User: Which surface of the Enterococcus single-stranded DNA-binding protein does this nanobody cover?

Target: LWFNQYCNLRETTYMRRADLFYQLINELDNLLVNDEFMISDMFKGFVWKKVSKADRLWLGREFLNKVKNNEVKNIKIMEKTSSNKQMYKKI

Starting nanobody: QVQLQESGGGLVQAGGSLRLSCTASGRTLRLFFYGWFRQAPGKDREFVAAIEWYFGGTDNAGSVKGRFTISRDNAKNTVYLQMNSLKPEDTAVYYCAAANPYDVRSPNSYAYWGQGTQVTVSS

Backbone model:
């Protein structure tokens, strides 16, 4: 993550959301090929409960966009669940 | 593992331009930052520029600010250094580095390094 000497800000909305994204990416590296997941699977339950609705929505949009734009590689977009949650697959 | 391969170095006249490339391969998902460093003969490695891969934020050393631009091409898994208005003091071996560093400007916080590419700026 950026340090204060390079960007002046550690606890902006940008830095908090980027940190969530990095936590997601770090956990994806632990998946095996063909594992299927939704974003909430990649966080411990007690951590996910504390993430605001706005940040959850941002993370969902951001991750999906980066998968579509080939910035996050080796992830396939799957059909949504019956409860309308976006699913993904490690490939 | 991770491999970084630089290209684009060469000999150029003062005032000219070069574009360096660094292509990453291997297990690159967790490489959040890429940096360019340079080393002139008899000197320590010096920070030039860095980019955060996923969100595109950049940091440039003062000595190259306004002249060098770091950028990325996600499709090619490549980071670029566009070097304009080159000066003889820019002469160095330029190295690409990658990691999730605790200090973006410190070479010691980068885990992976390329072989380097020579840039020579004649007066």
């Amino acid at each position: 993550l950026w340090f204060n000497q390079y960007c002046n800000l550690r606890e902006t909305t940008y830095m908090r959301r980027a940190d969530l994204f990095y936590q997601l990416i770090n956990e994806l590296d632990n998946l095996l090929v063909n594992d299927e997941f939704m974003i909430s699977d990649m966080f411990k339950g007690f951590v996910w409960k504390k993430v605001s609705k706005a940040d959850r929505l941002w993370l969902g949009r951001e991750f999906l966009n980066k998968v579509k734009n080939n910035e996050v590689k080796n992830i396939k977009i799957m059909e949504k669940t019956s409860s309308n949650k976006q699913m993904y697959k490690k490939i | 593992q991770v491999q970084l391969q630089e290209s684009g170095g060469g000999l150029v006249q003062a005032g000219g331009s070069l574009r360096l490339s660094c292509t990453a391969s291997g297990r690159t998902l967790r490489l959040f930052f890429y940096g360019w460093f340079r080393q002139a003969p008899g000197k320590d490695r010096e920070f030039v520029a860095a980019i955060e891969w996923y969100f595109g934020g950049t940091d440039n050393a003062g000595s190259v600010k306004g002249r060098f631009t770091i950028s990325r091409d996600n499709a090619k898994n490549t980071v670029y250094l566009q070097m304009n208005s080159l000066k003889p003091e820019d002469t160095a071996v330029y190295y690409c580095a990658a990691a999730n560093p605790y200090d973006v400007r410190s070479p010691n916080s980068y885990a992976y390094w390329g072989q380097g590419t020579q840039v020579t700026v004649s007066s």

Model: It covers a largely helical face around target Phe21, Tyr22 and Ile25, flanked by Asp29, Lys66 and the N-terminal segment. Numbering runs sequentially along each chain, without an antibody scheme. All structures and effects here are computed, not measured.

User: Binder Arg27 pairs with target Asp29, Phe32 rests on target Tyr22, Ile25 and Asn26, and Tyr54 on target Phe21, Lys66 and Val72. Arg105 has no steady partner. What does R27L/F32L/Y54K/R105K do?

Model: The predicted effect is strongly negative, with no reliable binding pose. Losing two interface rings and a salt bridge together may be responsible.

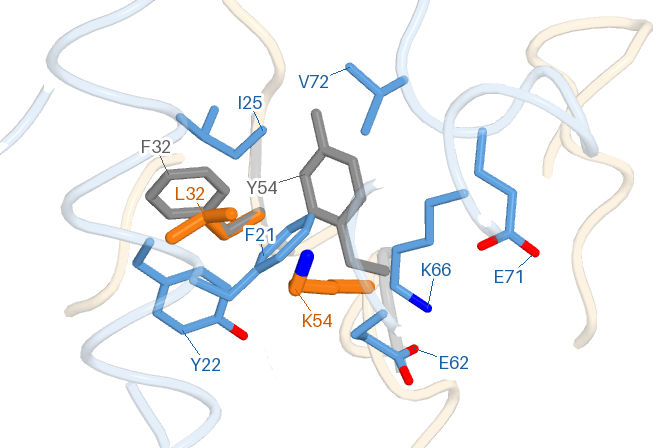
Y54K and F32L, overlaid on the earlier pose near target Phe21, Tyr22 and Lys66, with old side chains gray, new ones orange and target residues blue. Only one of the repeated predictions is pictured each time, with dashes for its possible hydrogen bonds; the description keeps to bonds found in a majority of the models.

User: And R30L/W53N/D59Y/P101N? Binder Arg30 hydrogen-bonds to target Asn26 and pairs with Asp29; the others only graze the target.

Model: This is expected to hurt. Tyr59 gains a hydrogen bond to target Cys7's backbone, but Leu30 only packs against target Ile25, Asn26 and Asp29. Its lost polar bonds may contribute.

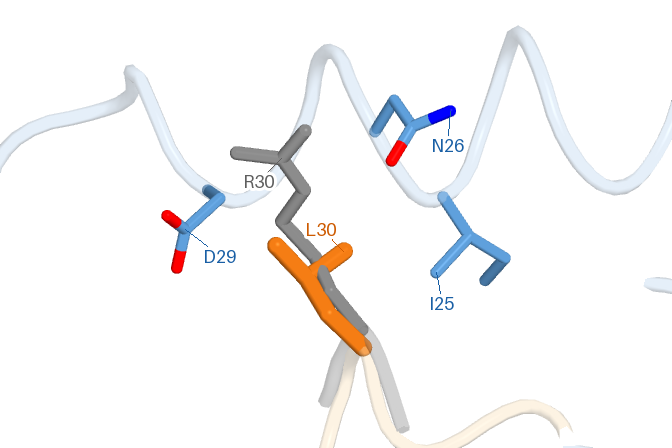
R30L beside target Ile25, Asn26 and Asp29.

User: What about D103L, where the aspartate has no steady contact?

Model: Its predicted effect is negative. Leucine merely brushes target Gln5, while binder Phe55 loses target Tyr14, perhaps through an indirect loop adjustment.

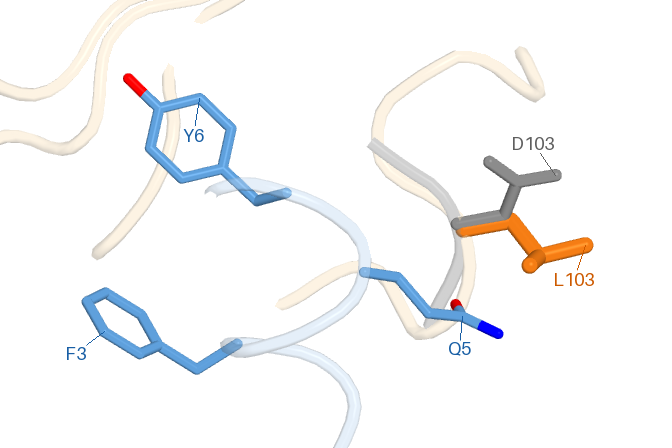
D103L near target Phe3, Gln5 and Tyr6.

User: Consider R30K/E52D/G57P/Y102R. Besides Arg30's bonds, Glu52 hydrogen-bonds to target Tyr22, Tyr102 lies against target Phe3, and Gly57 has no stable contact.

Model: These mutations are expected to help, and they become the baseline. Asp52 hydrogen-bonds to both target Tyr14 and Tyr22, Pro57 packs on Tyr14, and Arg102 grazes target Trp2. Lys30 keeps the salt bridge to target Asp29, though binder Arg27 loses its own. Engaging Tyr14 plausibly helps, but no mutation is isolated.

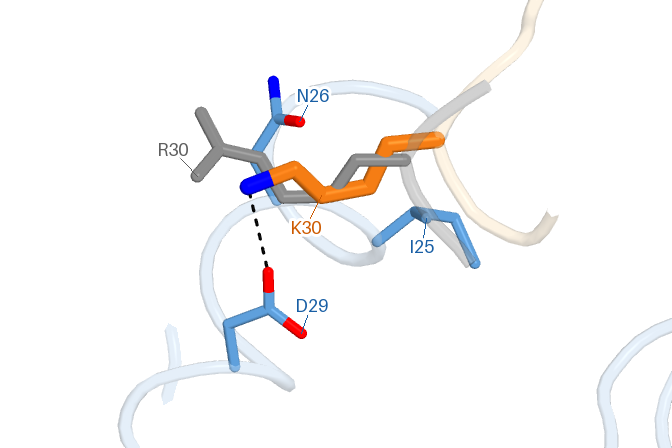
R30K beside target Ile25, Asn26 and Asp29.

User: Binder Leu29 now touches target Ile25 and Val72. How does L29Q fare?

Model: The predicted effect is positive, and it joins the baseline. Glutamine gives up Ile25, keeps Val72 and hydrogen-bonds to target Lys73's backbone. That exposed backbone probably suits an amide, which can bond where leucine cannot.

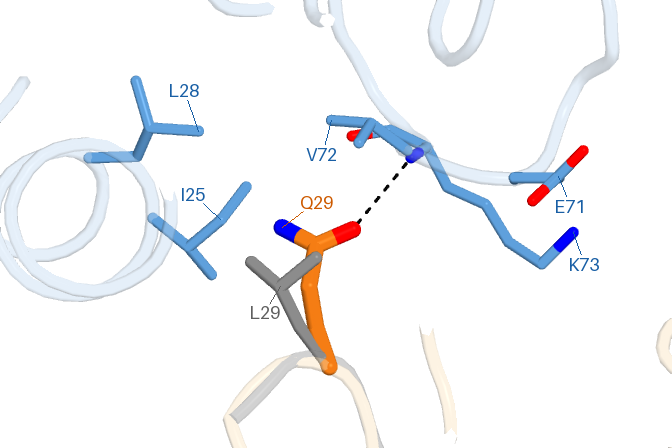
L29Q near target Ile25, Val72 and Lys73.

User: What about A99P/N100S/N108E/S109T in CDR3? Only Asn100 even brushes the target, at Asn26.

Model: This candidate is expected to help and becomes the baseline. None of the new residues makes steady contact, yet binder Arg102 gains a salt bridge to target Asp19, Phe33 reaches target Tyr22, and Asp52 packs against target Tyr14. The mutations may reshape the loop, positioning its neighbors better.

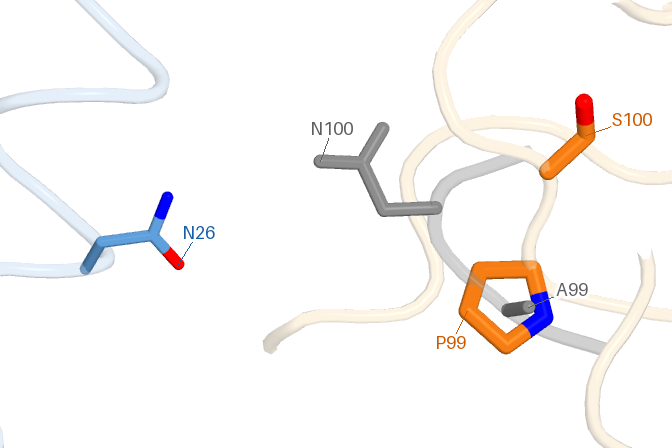
N100S and A99P near target Asn26.

User: And K30R/P101V/S106N/A111L? Lys30 touches target Asn26 and pairs with Asp29; the rest lack steady partners.

Model: The predicted effect is neutral, so the baseline stays. Arginine keeps the salt bridge and adds a hydrogen bond to Asn26, while the other three remain uninvolved.

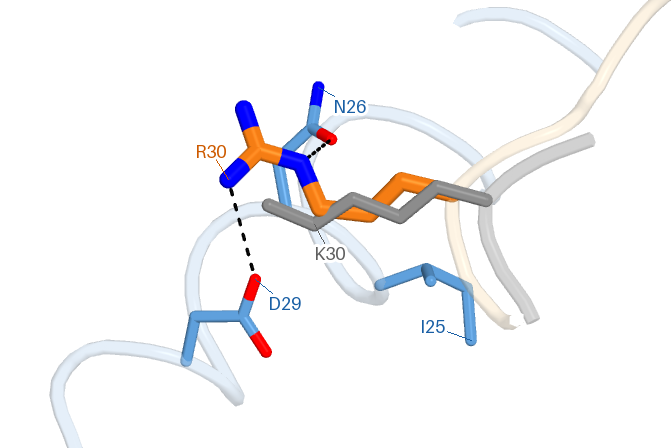
K30R beside target Asn26 and Asp29.

User: Take F33L/D52N/F55Y/D59E. Phe33 touches target Leu9 and Tyr22, Asp52 bonds to both target tyrosines, and Asp59 skims Leu9. Phe55 nestles among target Ala18, Phe21, Tyr22, Trp58, Glu62 and Lys66.

Model: It is expected to hurt badly, and no dependable pose emerges. Phe55's pocket may lack room for a hydroxyl, or asparagine may bond less well than aspartate; the causes cannot be separated.

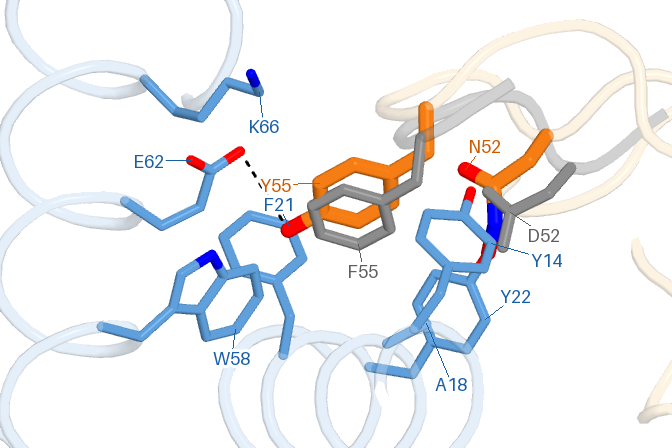
F55Y and D52N near target Tyr14, Phe21, Tyr22 and Trp58.

User: What of Q29M/K30R/D52Y/D59K? Those positions contact target Val72 and Lys73, Asn26 and Asp29, the two tyrosines, and, faintly, Leu9.

Model: The predicted effect is strongly negative. The pose shifts: Met29 meets target Leu28, Lys59 meets target Tyr6 and Cys7, and Arg30 keeps the salt bridge. Tyr52 loses the paired hydrogen bonds, and binder Arg102 loses target Asp19. Bulk at binder position 52 is a plausible cause.

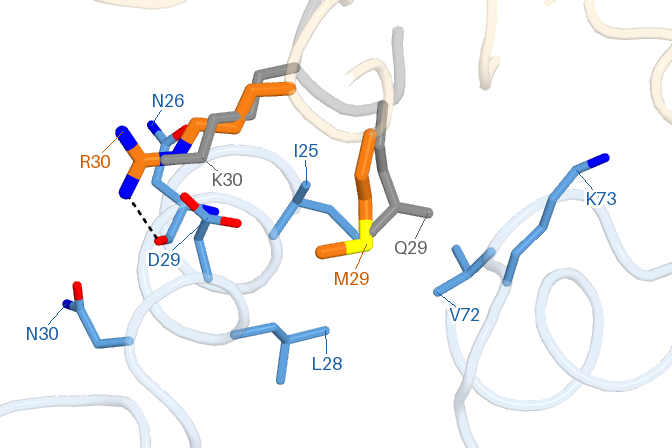
Q29M and K30R near target Leu28, Asp29 and Lys73.

User: And K30R alone, replacing the lysine that pairs with target Asp29?

Model: It is expected neither to help nor to hurt, and lysine stays. The salt bridge persists, and the added hydrogen bond to target Asn26 brings no evident gain. Either positive side chain seems adequate.

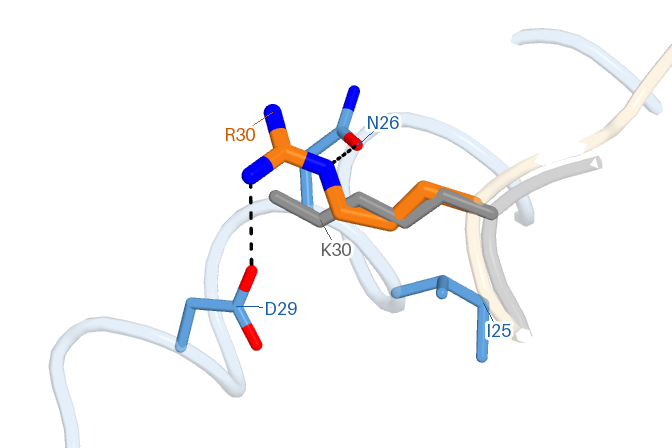
K30R near target Ile25, Asn26 and Asp29.

User: How about Q29Y/K30V/D52Y/P57N? The first three bond to target Lys73, Asp29 and the tyrosines, respectively; Pro57 rests on target Leu9 and Tyr14.

Model: Here the predicted effect is heavily negative, without a credible pose. Valine cannot form the salt bridge, and tyrosines may fit poorly where smaller polar groups bonded.

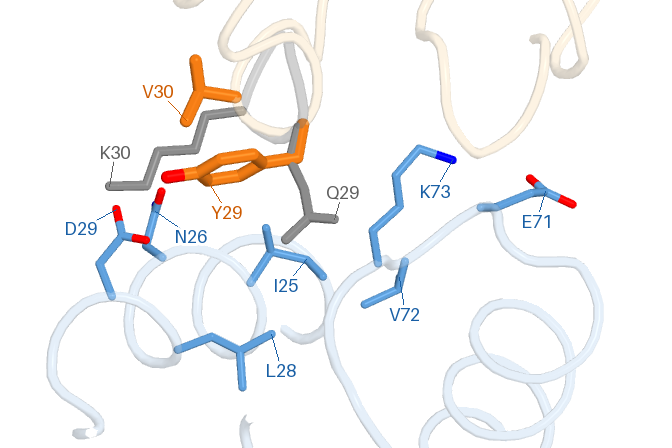
Q29Y and K30V, overlaid on the earlier pose near target Asp29, Val72 and Lys73.

User: Consider F32L/F55Y/P57Y/R102I. Phe32 covers target Tyr22, Ile25 and Asn26, Phe55 fills its pocket, and Pro57 touches target Leu9 and Tyr14. Arg102 hydrogen-bonds to Leu9's backbone and Tyr14, lies along target Met15 and pairs with Asp19.

Model: This is expected to hurt greatly, leaving no trustworthy pose. Isoleucine cannot reproduce arginine's polar network, though the three packing changes could matter just as much.

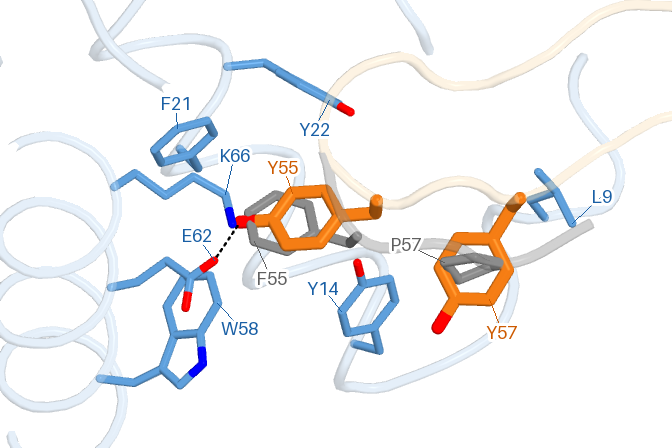
F55Y and P57Y near target Leu9, Tyr14, Phe21 and Trp58.

User: And F32H/D52N/Y54V/P57Q? Phe32, Asp52 and Pro57 surround the target tyrosines, while Tyr54 lies against target Phe21, Tyr22 and Lys66, with a backbone hydrogen bond to Lys66.

Model: A large negative effect is predicted, and the pose is uncertain. Smaller or more polar side chains probably cover this aromatic patch less well.

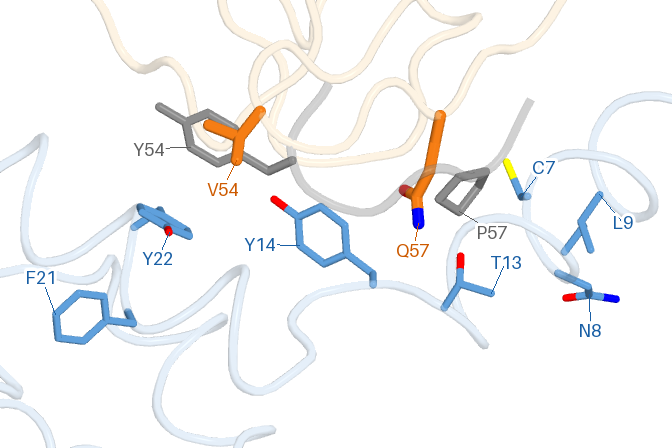
Y54V and P57Q near target Leu9, Tyr14, Phe21 and Tyr22.

User: What does F32W do alone, where phenylalanine spans target Tyr22, Ile25 and Asn26?

Model: It is expected to hurt severely. Tryptophan retains Tyr22 and Ile25 but loses Asn26. That modest change hardly explains the drop, though the larger ring may fit awkwardly against the helix.

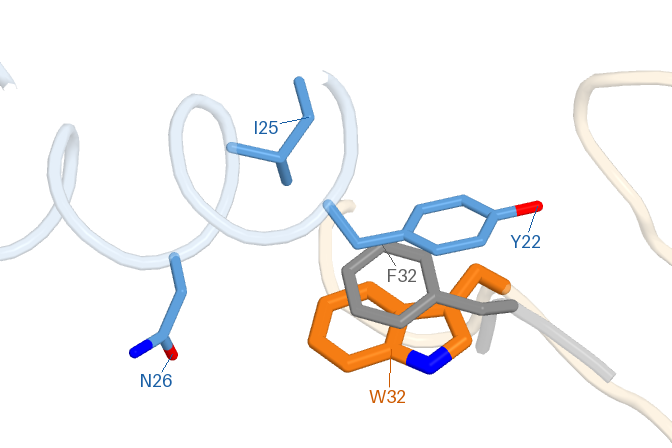
F32W against target Tyr22, Ile25 and Asn26.

User: What about F33H/F55W/G56S/T58S? Phe33 touches target Leu9 and Tyr22, Phe55 occupies its pocket, Gly56 has no steady partner, and Thr58 skims target Cys7 through Leu9.

Model: The predicted effect is sharply negative. Trp55 adds contact with target Tyr14 and a hydrogen bond to Glu62, but the pose moves, and binder His33 and Pro57 both lose target Leu9. The bigger ring may displace its neighbors.

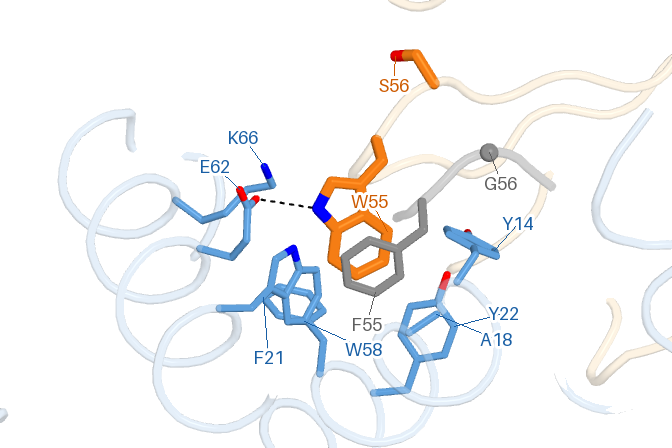
F55W and G56S near target Tyr14, Phe21, Trp58 and Glu62.

User: And K30S/F32Q/G56T/R102Y? Lys30 and Arg102 pair with target Asp29 and Asp19, Phe32 covers the helix, and Gly56 lacks steady contact.

Model: This candidate is expected to hurt substantially. In a shifted pose, Ser30 keeps only target Asn26, Gln32 only target Tyr22, and Tyr102 no steady partner. Losing both salt bridges and some packing probably contributes.

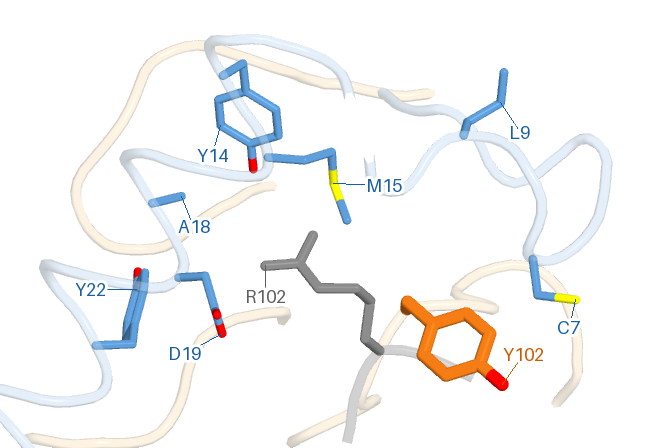
R102Y near target Leu9, Tyr14, Met15 and Asp19.

User: How does F32T/D52A/Y54R/R102E fare? Phe32 and Tyr54 pack around target Tyr22, Asp52 bonds to it and Tyr14, and Arg102 pairs with target Asp19.

Model: Its predicted effect is strongly negative, with no convincing pose. Glutamate could repel Asp19, while the other mutations remove two rings and a hydrogen-bond acceptor.

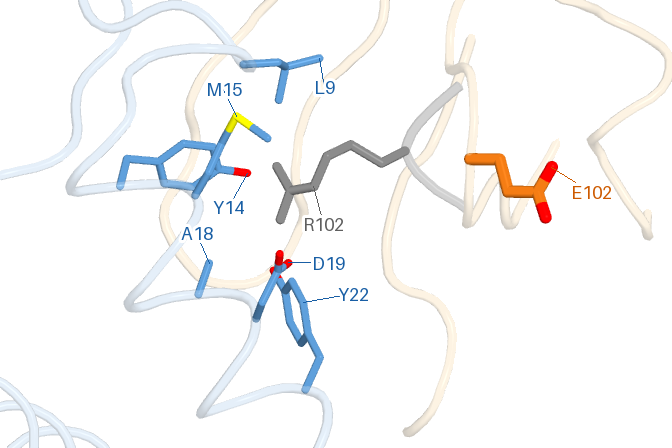
R102E, overlaid on the earlier pose near target Tyr14, Met15 and Asp19.

User: And D52F alone, replacing the aspartate bonded to target Tyr14 and Tyr22?

Model: It is expected to hurt badly. The pose shifts, Phe52 settles against target Phe3, Tyr6 and Cys7, and binder Arg102 loses target Asp19. The tyrosine hydroxyls apparently need a compact acceptor, which a phenyl ring cannot supply.

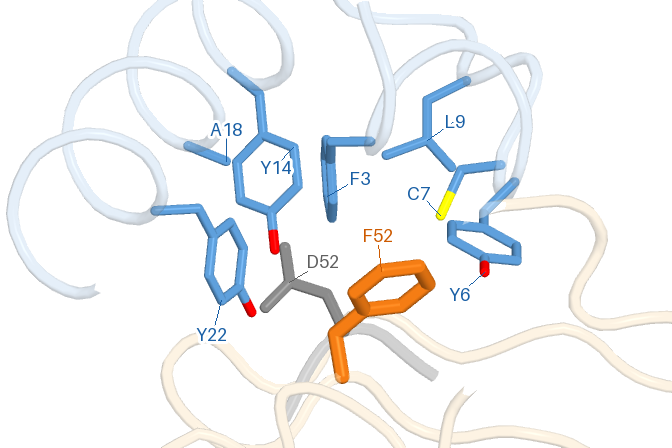
D52F near target Phe3, Tyr6, Tyr14 and Tyr22.

User: Which design is best overall, and what does this target want?

Model: The baseline carrying L29Q/R30K/E52D/G57P/A99P/N100S/Y102R/N108E/S109T is predicted to be far better than the start, with a confidently modelled interface.

Final nanobody: QVQLQESGGGLVQAGGSLRLSCTASGRTQKLFFYGWFRQAPGKDREFVAAIDWYFGPTDNAGSVKGRFTISRDNAKNTVYLQMNSLKPEDTAVYYCAAPSPRDVRSPETYAYWGQGTQVTVSS

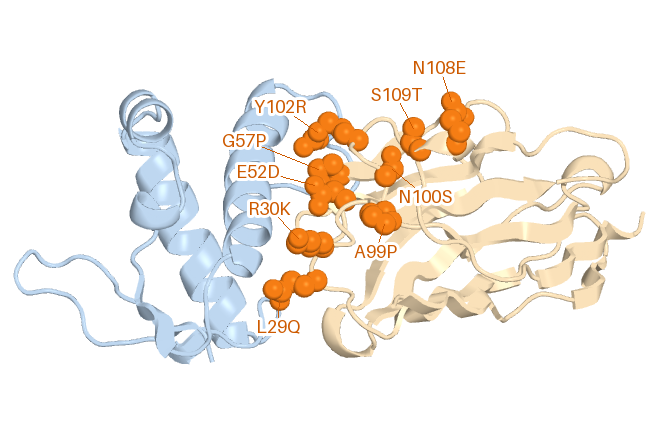
The final complex, with the target pale blue, the binder pale orange and side chains differing from the start as orange spheres.

The predictions favor aromatic packing around target Phe21 and Tyr22, supplied by binder Phe32, Phe33, Tyr54 and Phe55, with Pro57 against target Leu9 and Tyr14. Of these, only Phe32 is probed alone.

They also favor well-placed polar partners: binder Asp52 for the two target tyrosines, Gln29 for target Lys73's backbone, lysine or arginine at binder position 30 for target Asp29, and Arg102 for target Asp19. CDR3 residues without direct contacts seem to matter too.

The clearest mutations to avoid are tryptophan at binder position 32, phenylalanine at 52 and leucine at 103. Combinations that replace the central rings or remove the salt bridges are also expected to hurt.